# Designing a minibinder for an acyl carrier protein

The target is acyl carrier protein from Hyphomicrobiales.

Target sequence: MNDVPTVTLDAVREWMIGYVSSTLEIPREVAAPDATFDTYGLDSAEGVIMAGVIEEEFGIEIDPAVFFEDPTINGVAAVVVRLRREQTGG

Starting binder sequence: SSRHLINRVLSFSPNFVQKYIDFLKEHPEYFDPEEVEDLIKALKELLKELDEIKDDVSPTEKEKWNKLRKALKENVDALEEVLEMQKAVRAQ

Backbone model:
Amino acid sequence: MNDVPTVTLDAVREWMIGYVSSTLEIPREVAAPDATFDTYGLDSAEGVIMAGVIEEEFGIEIDPAVFFEDPTINGVAAVVVRLRREQTGG
Amino acid sequence: SSRHLINRVLSFSPNFVQKYIDFLKEHPEYFDPEEVEDLIKALKELLKELDEIKDDVSPTEKEKWNKLRKALKENVDALEEVLEMQKAVRAQ
């Protein structure tokens, strides 16, 4: 158990950029990881749906209060990595 | 129906929506009826997509399809109930 197969911050960011660009039909470069979701047109309904997809994709349970505090790809990705470690030991 | 649609629809988890509903009940200051109405509409579109793929899911996917459909319907019903309750309160 000297290495832990973990979900990395970069992997989550890339997944989220892909999800957002595909869902909104926008170029990947428009989904800036430090921009708030509303900046490029991801509304709250789409954000809630995305959170449910993220829970399934990464096998975690996300608290809505945390999800809405930093609504950026960077913010959510950091939450996903943290929760993955806390909830799955990895 | 295509495999892409089936995979996308079946990858959704309604668990977060249930937690979001509970969050709105506990924190009414975050309630926005237009945002809740938009979510209801989006979930109803997911239900429509689920119904469109019903005959195309594999035998091993049918149980997941059944559970997801039931859970999404419950999500929609619960959101509509919260919306009606909050609209009545705000109209006074």

All structures and effects on binding described here are computer predictions, not laboratory measurements.

1. The binder's E35 rests against target S44, and its L39 against target A45 and V48. What does E35P/L39S do? Predicted affinity decreases sharply. P35 only grazes S44, and S39 only grazes A45. Serine is probably too small and polar for this nonpolar patch, and proline may disturb its helix. The starting design remains the parent, the best design so far, on which each mutant is built.

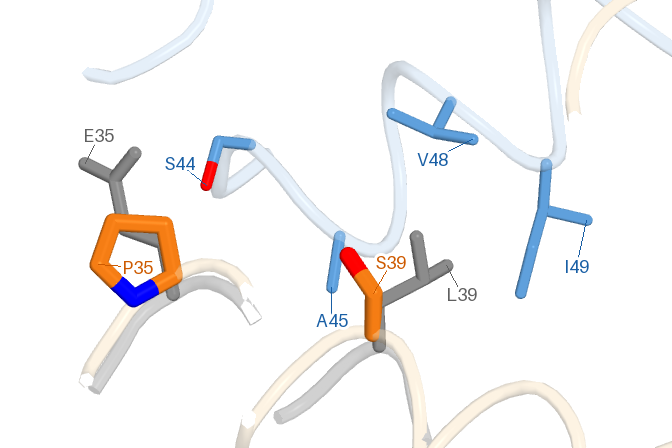
L39S and E35P near target S44, A45, V48 and I49, with old side chains gray, new ones orange and target residues blue. The close-ups each come from a single predicted structure, whose polar contacts are dashed; the text follows the consensus of the predictions, so the two can differ.

2. Binder F12 lies on target I49, which A42 brushes, while L39 covers target A45 and V48. How does F12L/L39Y/A42L fare? It is far inferior by the score. The model finds no reliable placement for the binder, so no new contacts can be read. Resizing neighboring nonpolar side chains may spoil their joint fit.

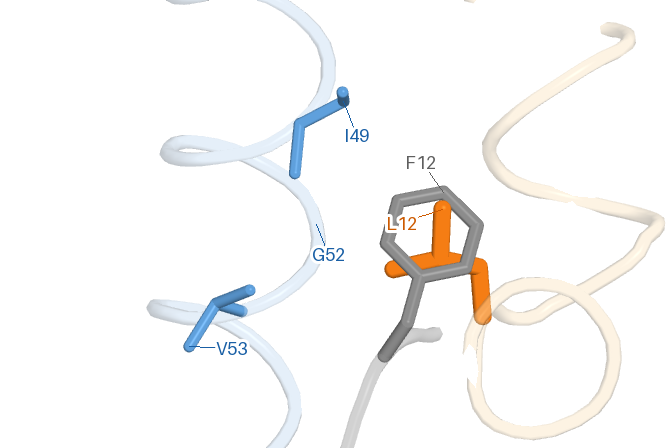
F12L beside target I49, G52 and V53.

3. Binder N15 and V17 skim target E55 and V48, respectively. K19 forms a salt bridge with target E55, hydrogen-bonds to the I62 backbone and leans on P64. What follows from N15Q/V17L/K19L? The mutant is computed to be very unfavorable. Q15 gains a hydrogen bond to E55 and L17 meets V48, but L19 keeps only P64. Losing the charged anchor plausibly outweighs those gains.

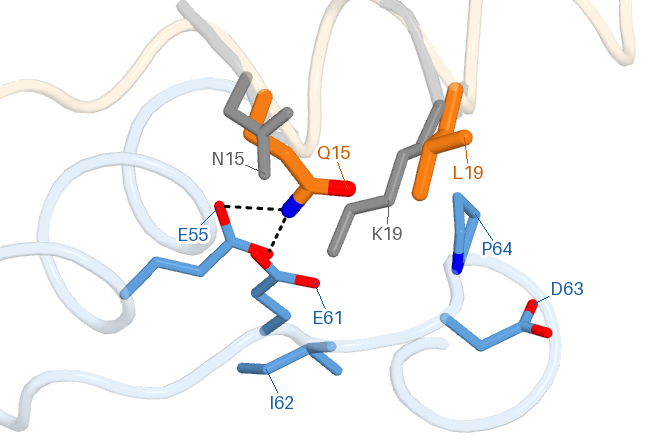
K19L and N15Q near target E55, E61, I62, D63 and P64.

4. Neither H4 nor Q86 of the binder touches the target consistently. What happens with H4E/Q86L? Predicted affinity increases, and this mutant becomes the parent. Both positions still lack steady contact, but a hydrogen bond appears between the backbones of binder S13 and target G52. Any effect is presumably indirect, since the substituted residues' contacts do not explain it.

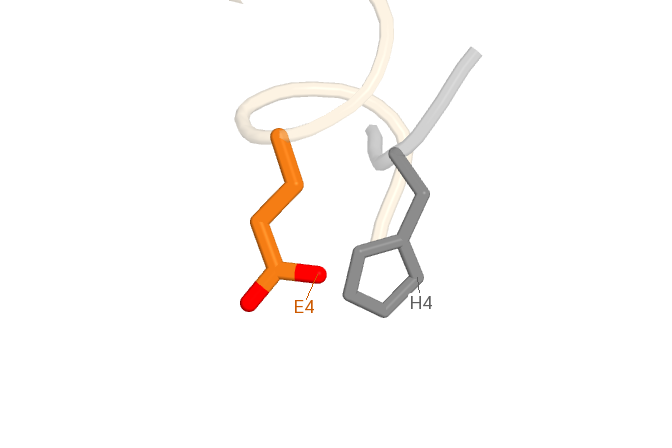
H4E, with no target residue near enough to draw.

5. Binder Y20 and L39 share target V48, and L39 also reaches A45. How does Y20M/L39I compare? Predicted affinity decreases steeply. M20 keeps V48, but I39 scarcely reaches A45. The binder shifts, losing the S13 backbone bond and F16's contacts with target I62 and F67, though it gains others. Isoleucine branches closer to the backbone than leucine does, so shape may matter even at equal size.

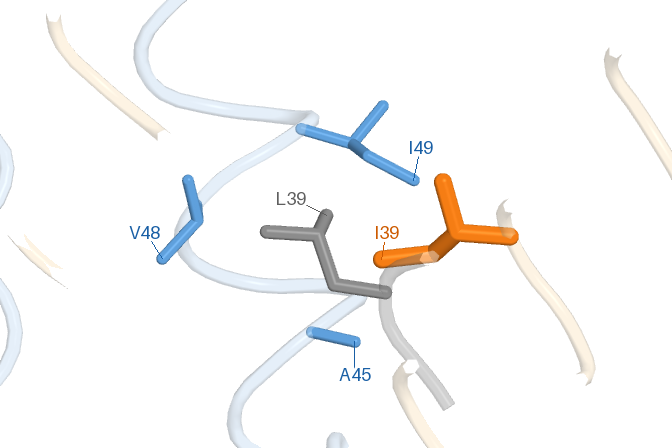
L39I beside target A45, V48 and I49.

6. Binder L39 sits on target A45 and V48, with A42 at the edge of target I49. What comes of L39F/A42L? It is much inferior by the score. F39 keeps both partners and L42 meets target A45, E46 and I49. However, the S13 backbone bond disappears, as does the salt bridge from binder K64 to target E56. The added bulk may pry other parts of the interface apart.

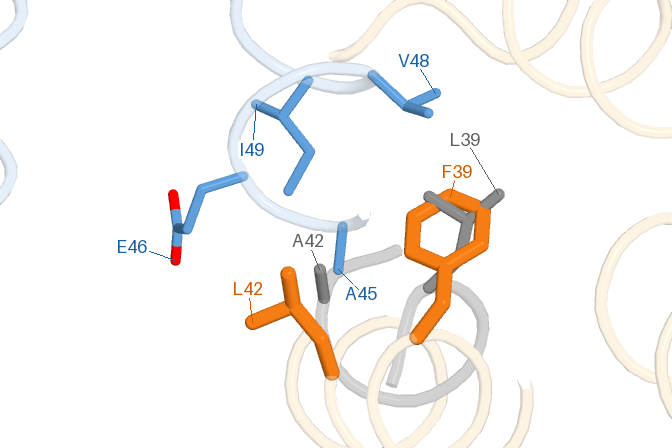
L39F and A42L against target A45, E46, V48 and I49.

7. Binder L10 has no lasting target contact, and A42 lightly touches target I49. What is the effect of L10K/A42E? It is computed to be strongly unfavorable, with no dependable binding pose. Glutamate may be unwelcome near nonpolar I49 and acidic E46 of the target, while lysine could disrupt the binder's own packing.

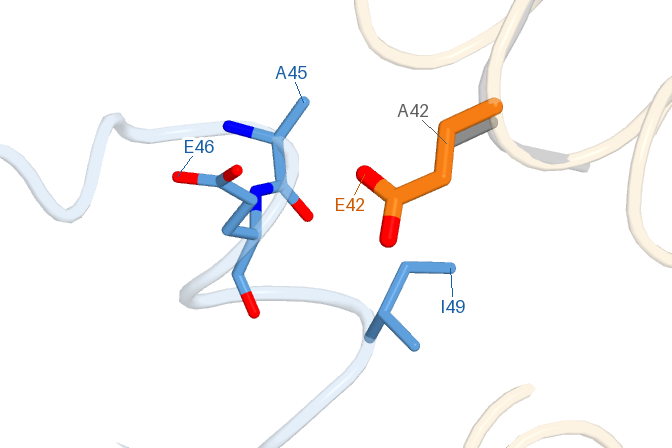
A42E overlaid on the parent's pose, near target A45, E46 and I49.

8. Binder S11 skims target V53 and E56, and K19 engages target E55, I62 and P64. Where does S11G/K19R lead? It is superior by the score and becomes the parent. G11 makes only glancing contacts, while R19 keeps lysine's interactions and adds packing on target E61. Arginine's broad, positive tip probably suits this acidic edge, although glycine's loop flexibility could also contribute.

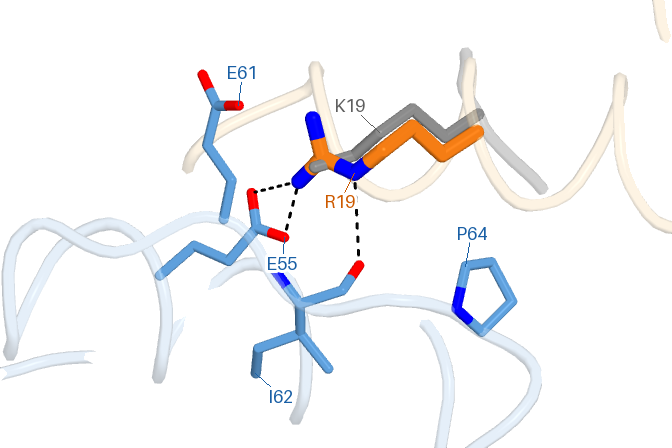
K19R among target E55, E61, I62 and P64.

9. Binder F16 nestles among target V48, A51, E55, I62, P64 and F67, and F23 lies across target P64, A65 and F68. How does F16L/F23Y perform? Predicted affinity decreases greatly, despite some new contacts elsewhere. L16 touches target G52 but loses P64, F67 and a backbone hydrogen bond to E55, and Y23 also loses P64. Leucine likely underfills the pocket that the ring occupies.

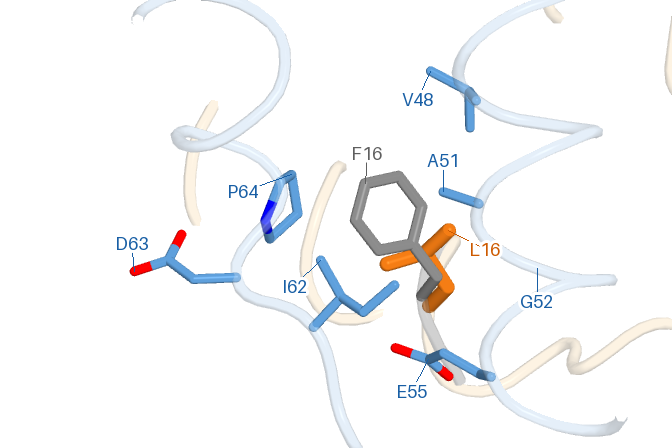
L16 replacing F16 among target V48, A51, G52, E55, I62, D63 and P64.

10. Binder F12 covers target I49 and G52, Y30 touches target F68, and D38 sits near the like-charged target D43. What does F12Q/Y30M/D38Q bring? The computed result is very unfavorable. M30 retains F68 and Q38 removes the charge conflict, but Q12 hardly touches the target and the S13 backbone bond is lost. A polar amide seems a poor replacement for the ring on this nonpolar surface.

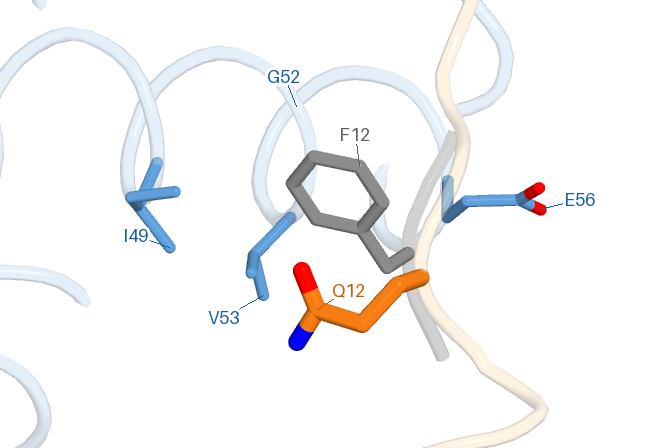
F12Q near target I49, G52, V53 and E56.

11. Binder R19 pairs with target E55, Y30 meets target F68, and L39 covers target A45 and V48. What about R19I/Y30F/L39E? The mutant is far inferior by the score, and its placement is uncertain. Removing a salt bridge while putting a charge on a nonpolar patch is a plausible cause.

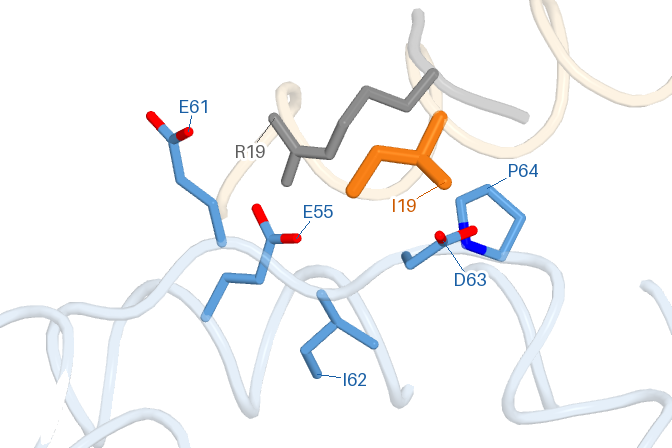
R19I overlaid on the parent's pose, near target E55, E61, I62, D63 and P64.

12. Binder R19 contacts target E55, E61, I62 and P64, F23 spans target P64, A65 and F68, and L39 rests on target A45 and V48. How does R19K/F23L/L39Y turn out? Predicted affinity decreases substantially. L23 keeps its partners, K19 retains only E55 and P64, and Y39 trades V48 for I49. The S13 backbone bond also goes. Lysine has served at 19 before, so the bulky tyrosine may be the larger problem.

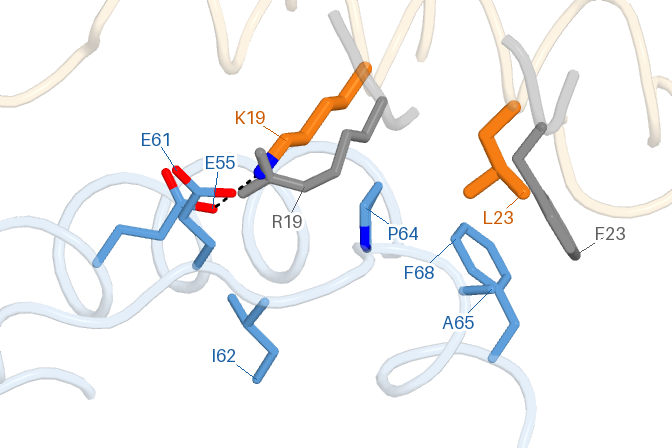
R19K and F23L near target E55, E61, I62, P64, A65 and F68.

13. Binder F12 lies over target I49 and G52, and R19 bridges to target E55. What results from F12E/R19K? It is computed to be highly unfavorable, and no trustworthy pose emerges. Since earlier designs dock with K19, suspicion falls mainly on the glutamate, which puts a negative charge against a nonpolar part of an acidic protein.

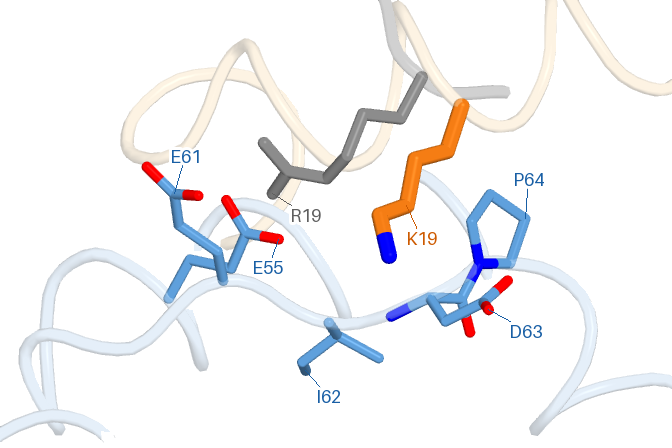
R19K overlaid on the parent's pose, near target E55, E61, I62, D63 and P64.

14. Binder G11 brushes target G52, V53 and E56, while D38 lies close to target D43. What does G11D/D38T do? Predicted affinity is essentially unchanged, and the parent stays. T38 sheds the charge conflict and meets target A45, whereas D11 touches target E56 and brings its own negative charge near E56 and E57. One repulsion may simply have replaced another.

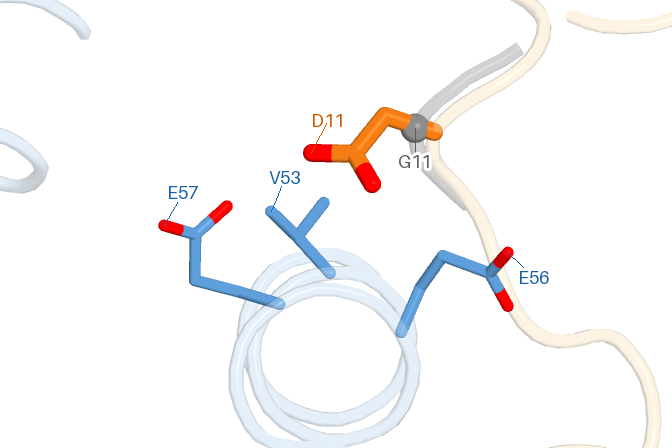
G11D beside target V53, E56 and E57.

15. Binder F16 fills the pocket between target V48 and F67, and E35 just reaches target S44. How does F16V/E35W measure up? It is markedly inferior by the score. W35 packs against target S44, V48 and F68 and makes a backbone hydrogen bond to S44, but V16 only skims the pocket. As with leucine, a smaller side chain at 16 appears to leave a gap that gains elsewhere cannot offset.

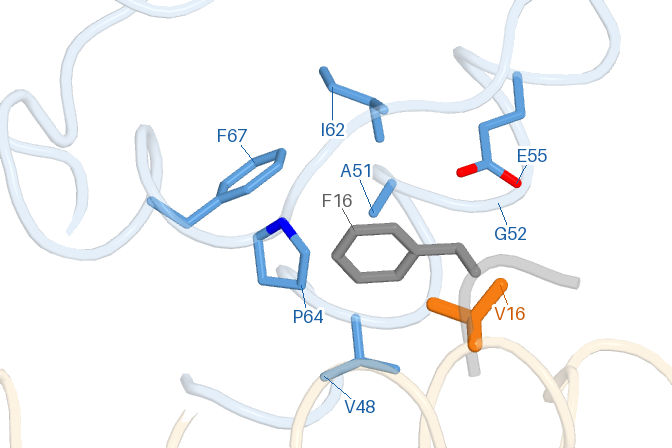
F16V among target V48, A51, G52, E55, I62, P64 and F67.

16. Binder F12 touches target I49 and G52, R19 ties together target E55, E61, I62 and P64, and F31 meets target F68. What follows from F12Y/R19H/F31W? Predicted affinity decreases by a wide margin. Y12 keeps its partners and adds V53, but H19 holds only P64, and both W31 and binder F23 lose F68. Histidine, shorter and mostly neutral, probably cannot stand in for arginine, and the lost aromatic packing may add to the cost.

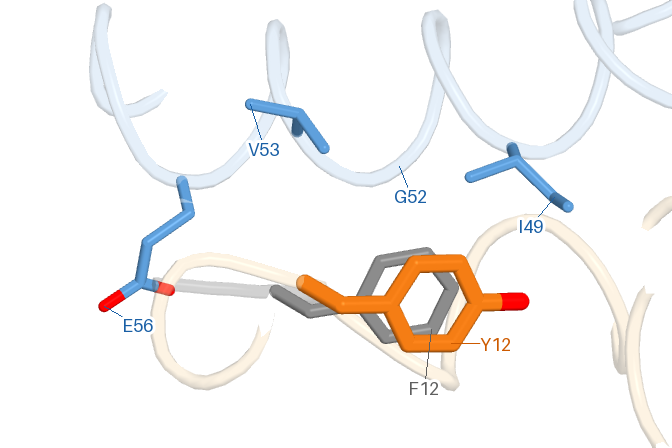
F12Y beside target I49, G52, V53 and E56.

17. Binder S13 shares a backbone hydrogen bond with target G52, F31 touches target F68, and L43 grazes target I49. How does S13N/F31H/L43F fare? It is computed to be very unfavorable. N13 keeps the bond and packs on target G52, E55 and E56, H31 keeps F68, and F43 meets I49, although binder A42 loses it. These contacts do not readily explain the outcome.

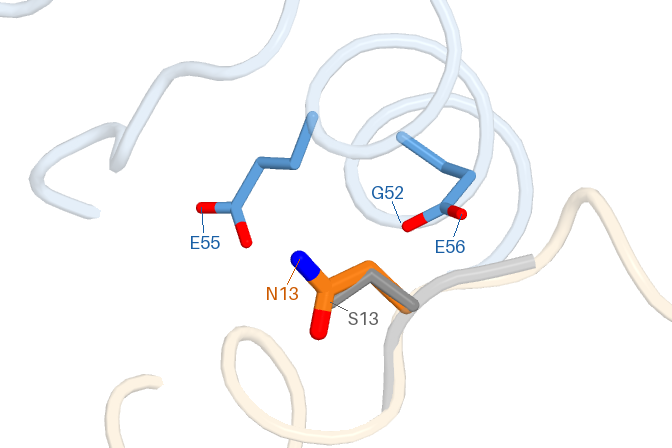
S13N near target G52, E55 and E56.

18. Binder F12 rests on target I49 and G52, Y20 on target V48, and L39 on target A45 and V48. What happens with F12Y/Y20I/L39K? The mutant is far inferior by the score and docks differently. K39 forms a salt bridge with target E46 but leaves V48, I20 meets V48 and I49, and Y12 makes only faint contact. The new charge pair apparently cannot replace the original nonpolar fit.

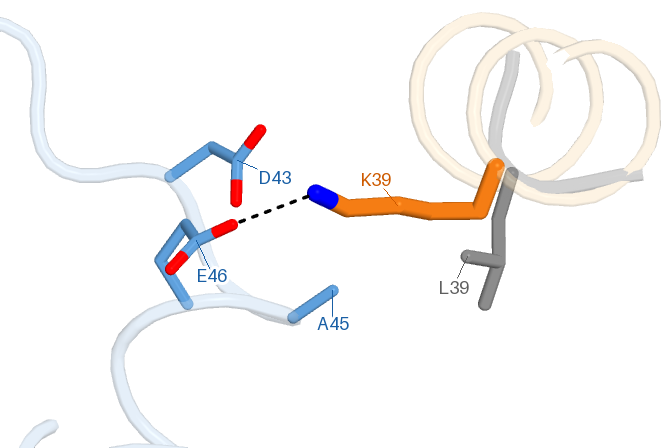
L39K near target D43, A45 and E46, with the parent overlaid on the mutant's pose.

19. Binder I6 and L46 make no steady target contact, and E35 grazes target S44. What is the effect of I6V/E35Q/L46R? Predicted affinity increases, and the substitutions are kept. V6 stays out of contact and Q35 still grazes S44, but R46 packs on target I49. Binder S13 now also packs on target G52 and hydrogen-bonds to E55. Arginine's long stem and a more positive binder may both suit this acidic target, though no substitution is tested alone.

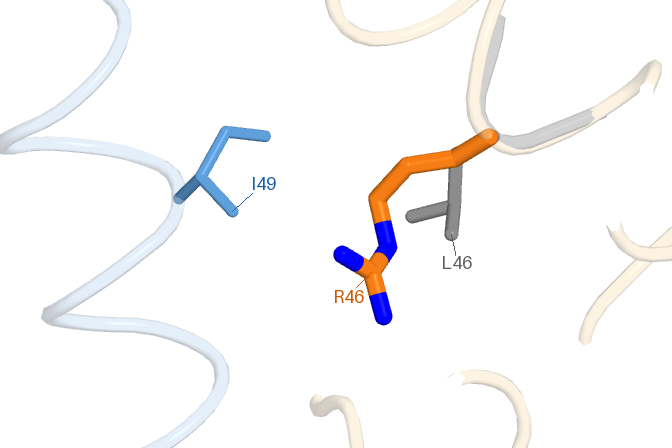
L46R beside target I49.

This last mutant is the best design overall. It carries H4E/I6V/S11G/K19R/E35Q/L46R/Q86L, has a confidently predicted interface and is far superior to the start by the score.

Final binder sequence: SSRELVNRVLGFSPNFVQRYIDFLKEHPEYFDPEQVEDLIKALKERLKELDEIKDDVSPTEKEKWNKLRKALKENVDALEEVLEMLKAVRAQ

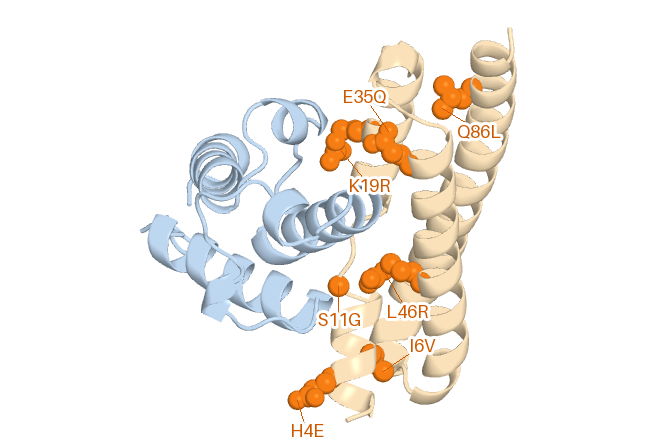
The whole final complex, with the target pale blue, the binder pale orange and side chains that differ from the start as orange spheres.

Because substitutions come in groups, the lessons for single positions are inferences. The predictions favor phenylalanine at binder position 16, filling the pocket lined by target V48, A51, I62, P64 and F67. They also favor F12 over target I49 and G52, and L39 on target A45 and V48, since every mutant replacing either is far inferior by the score. Around this core, binder Y20 covers target V48, F23, Y30 and F31 gather around target F68, and small A42 joins R46 on target I49.

At the rim, the predictions favor a long, positive side chain at binder 19, preferably arginine, to reach target E55 and the I62 backbone. Binder K64 pairs with target E56, and S13 lies close enough to bond with the target's G52 backbone. The changes to avoid are shrinking 16, removing the charge at 19, adding bulk at 39 or 42, and putting polar or charged groups at 12 or 39. Extra contacts are seldom computed to be favorable when they come at the expense of this fit.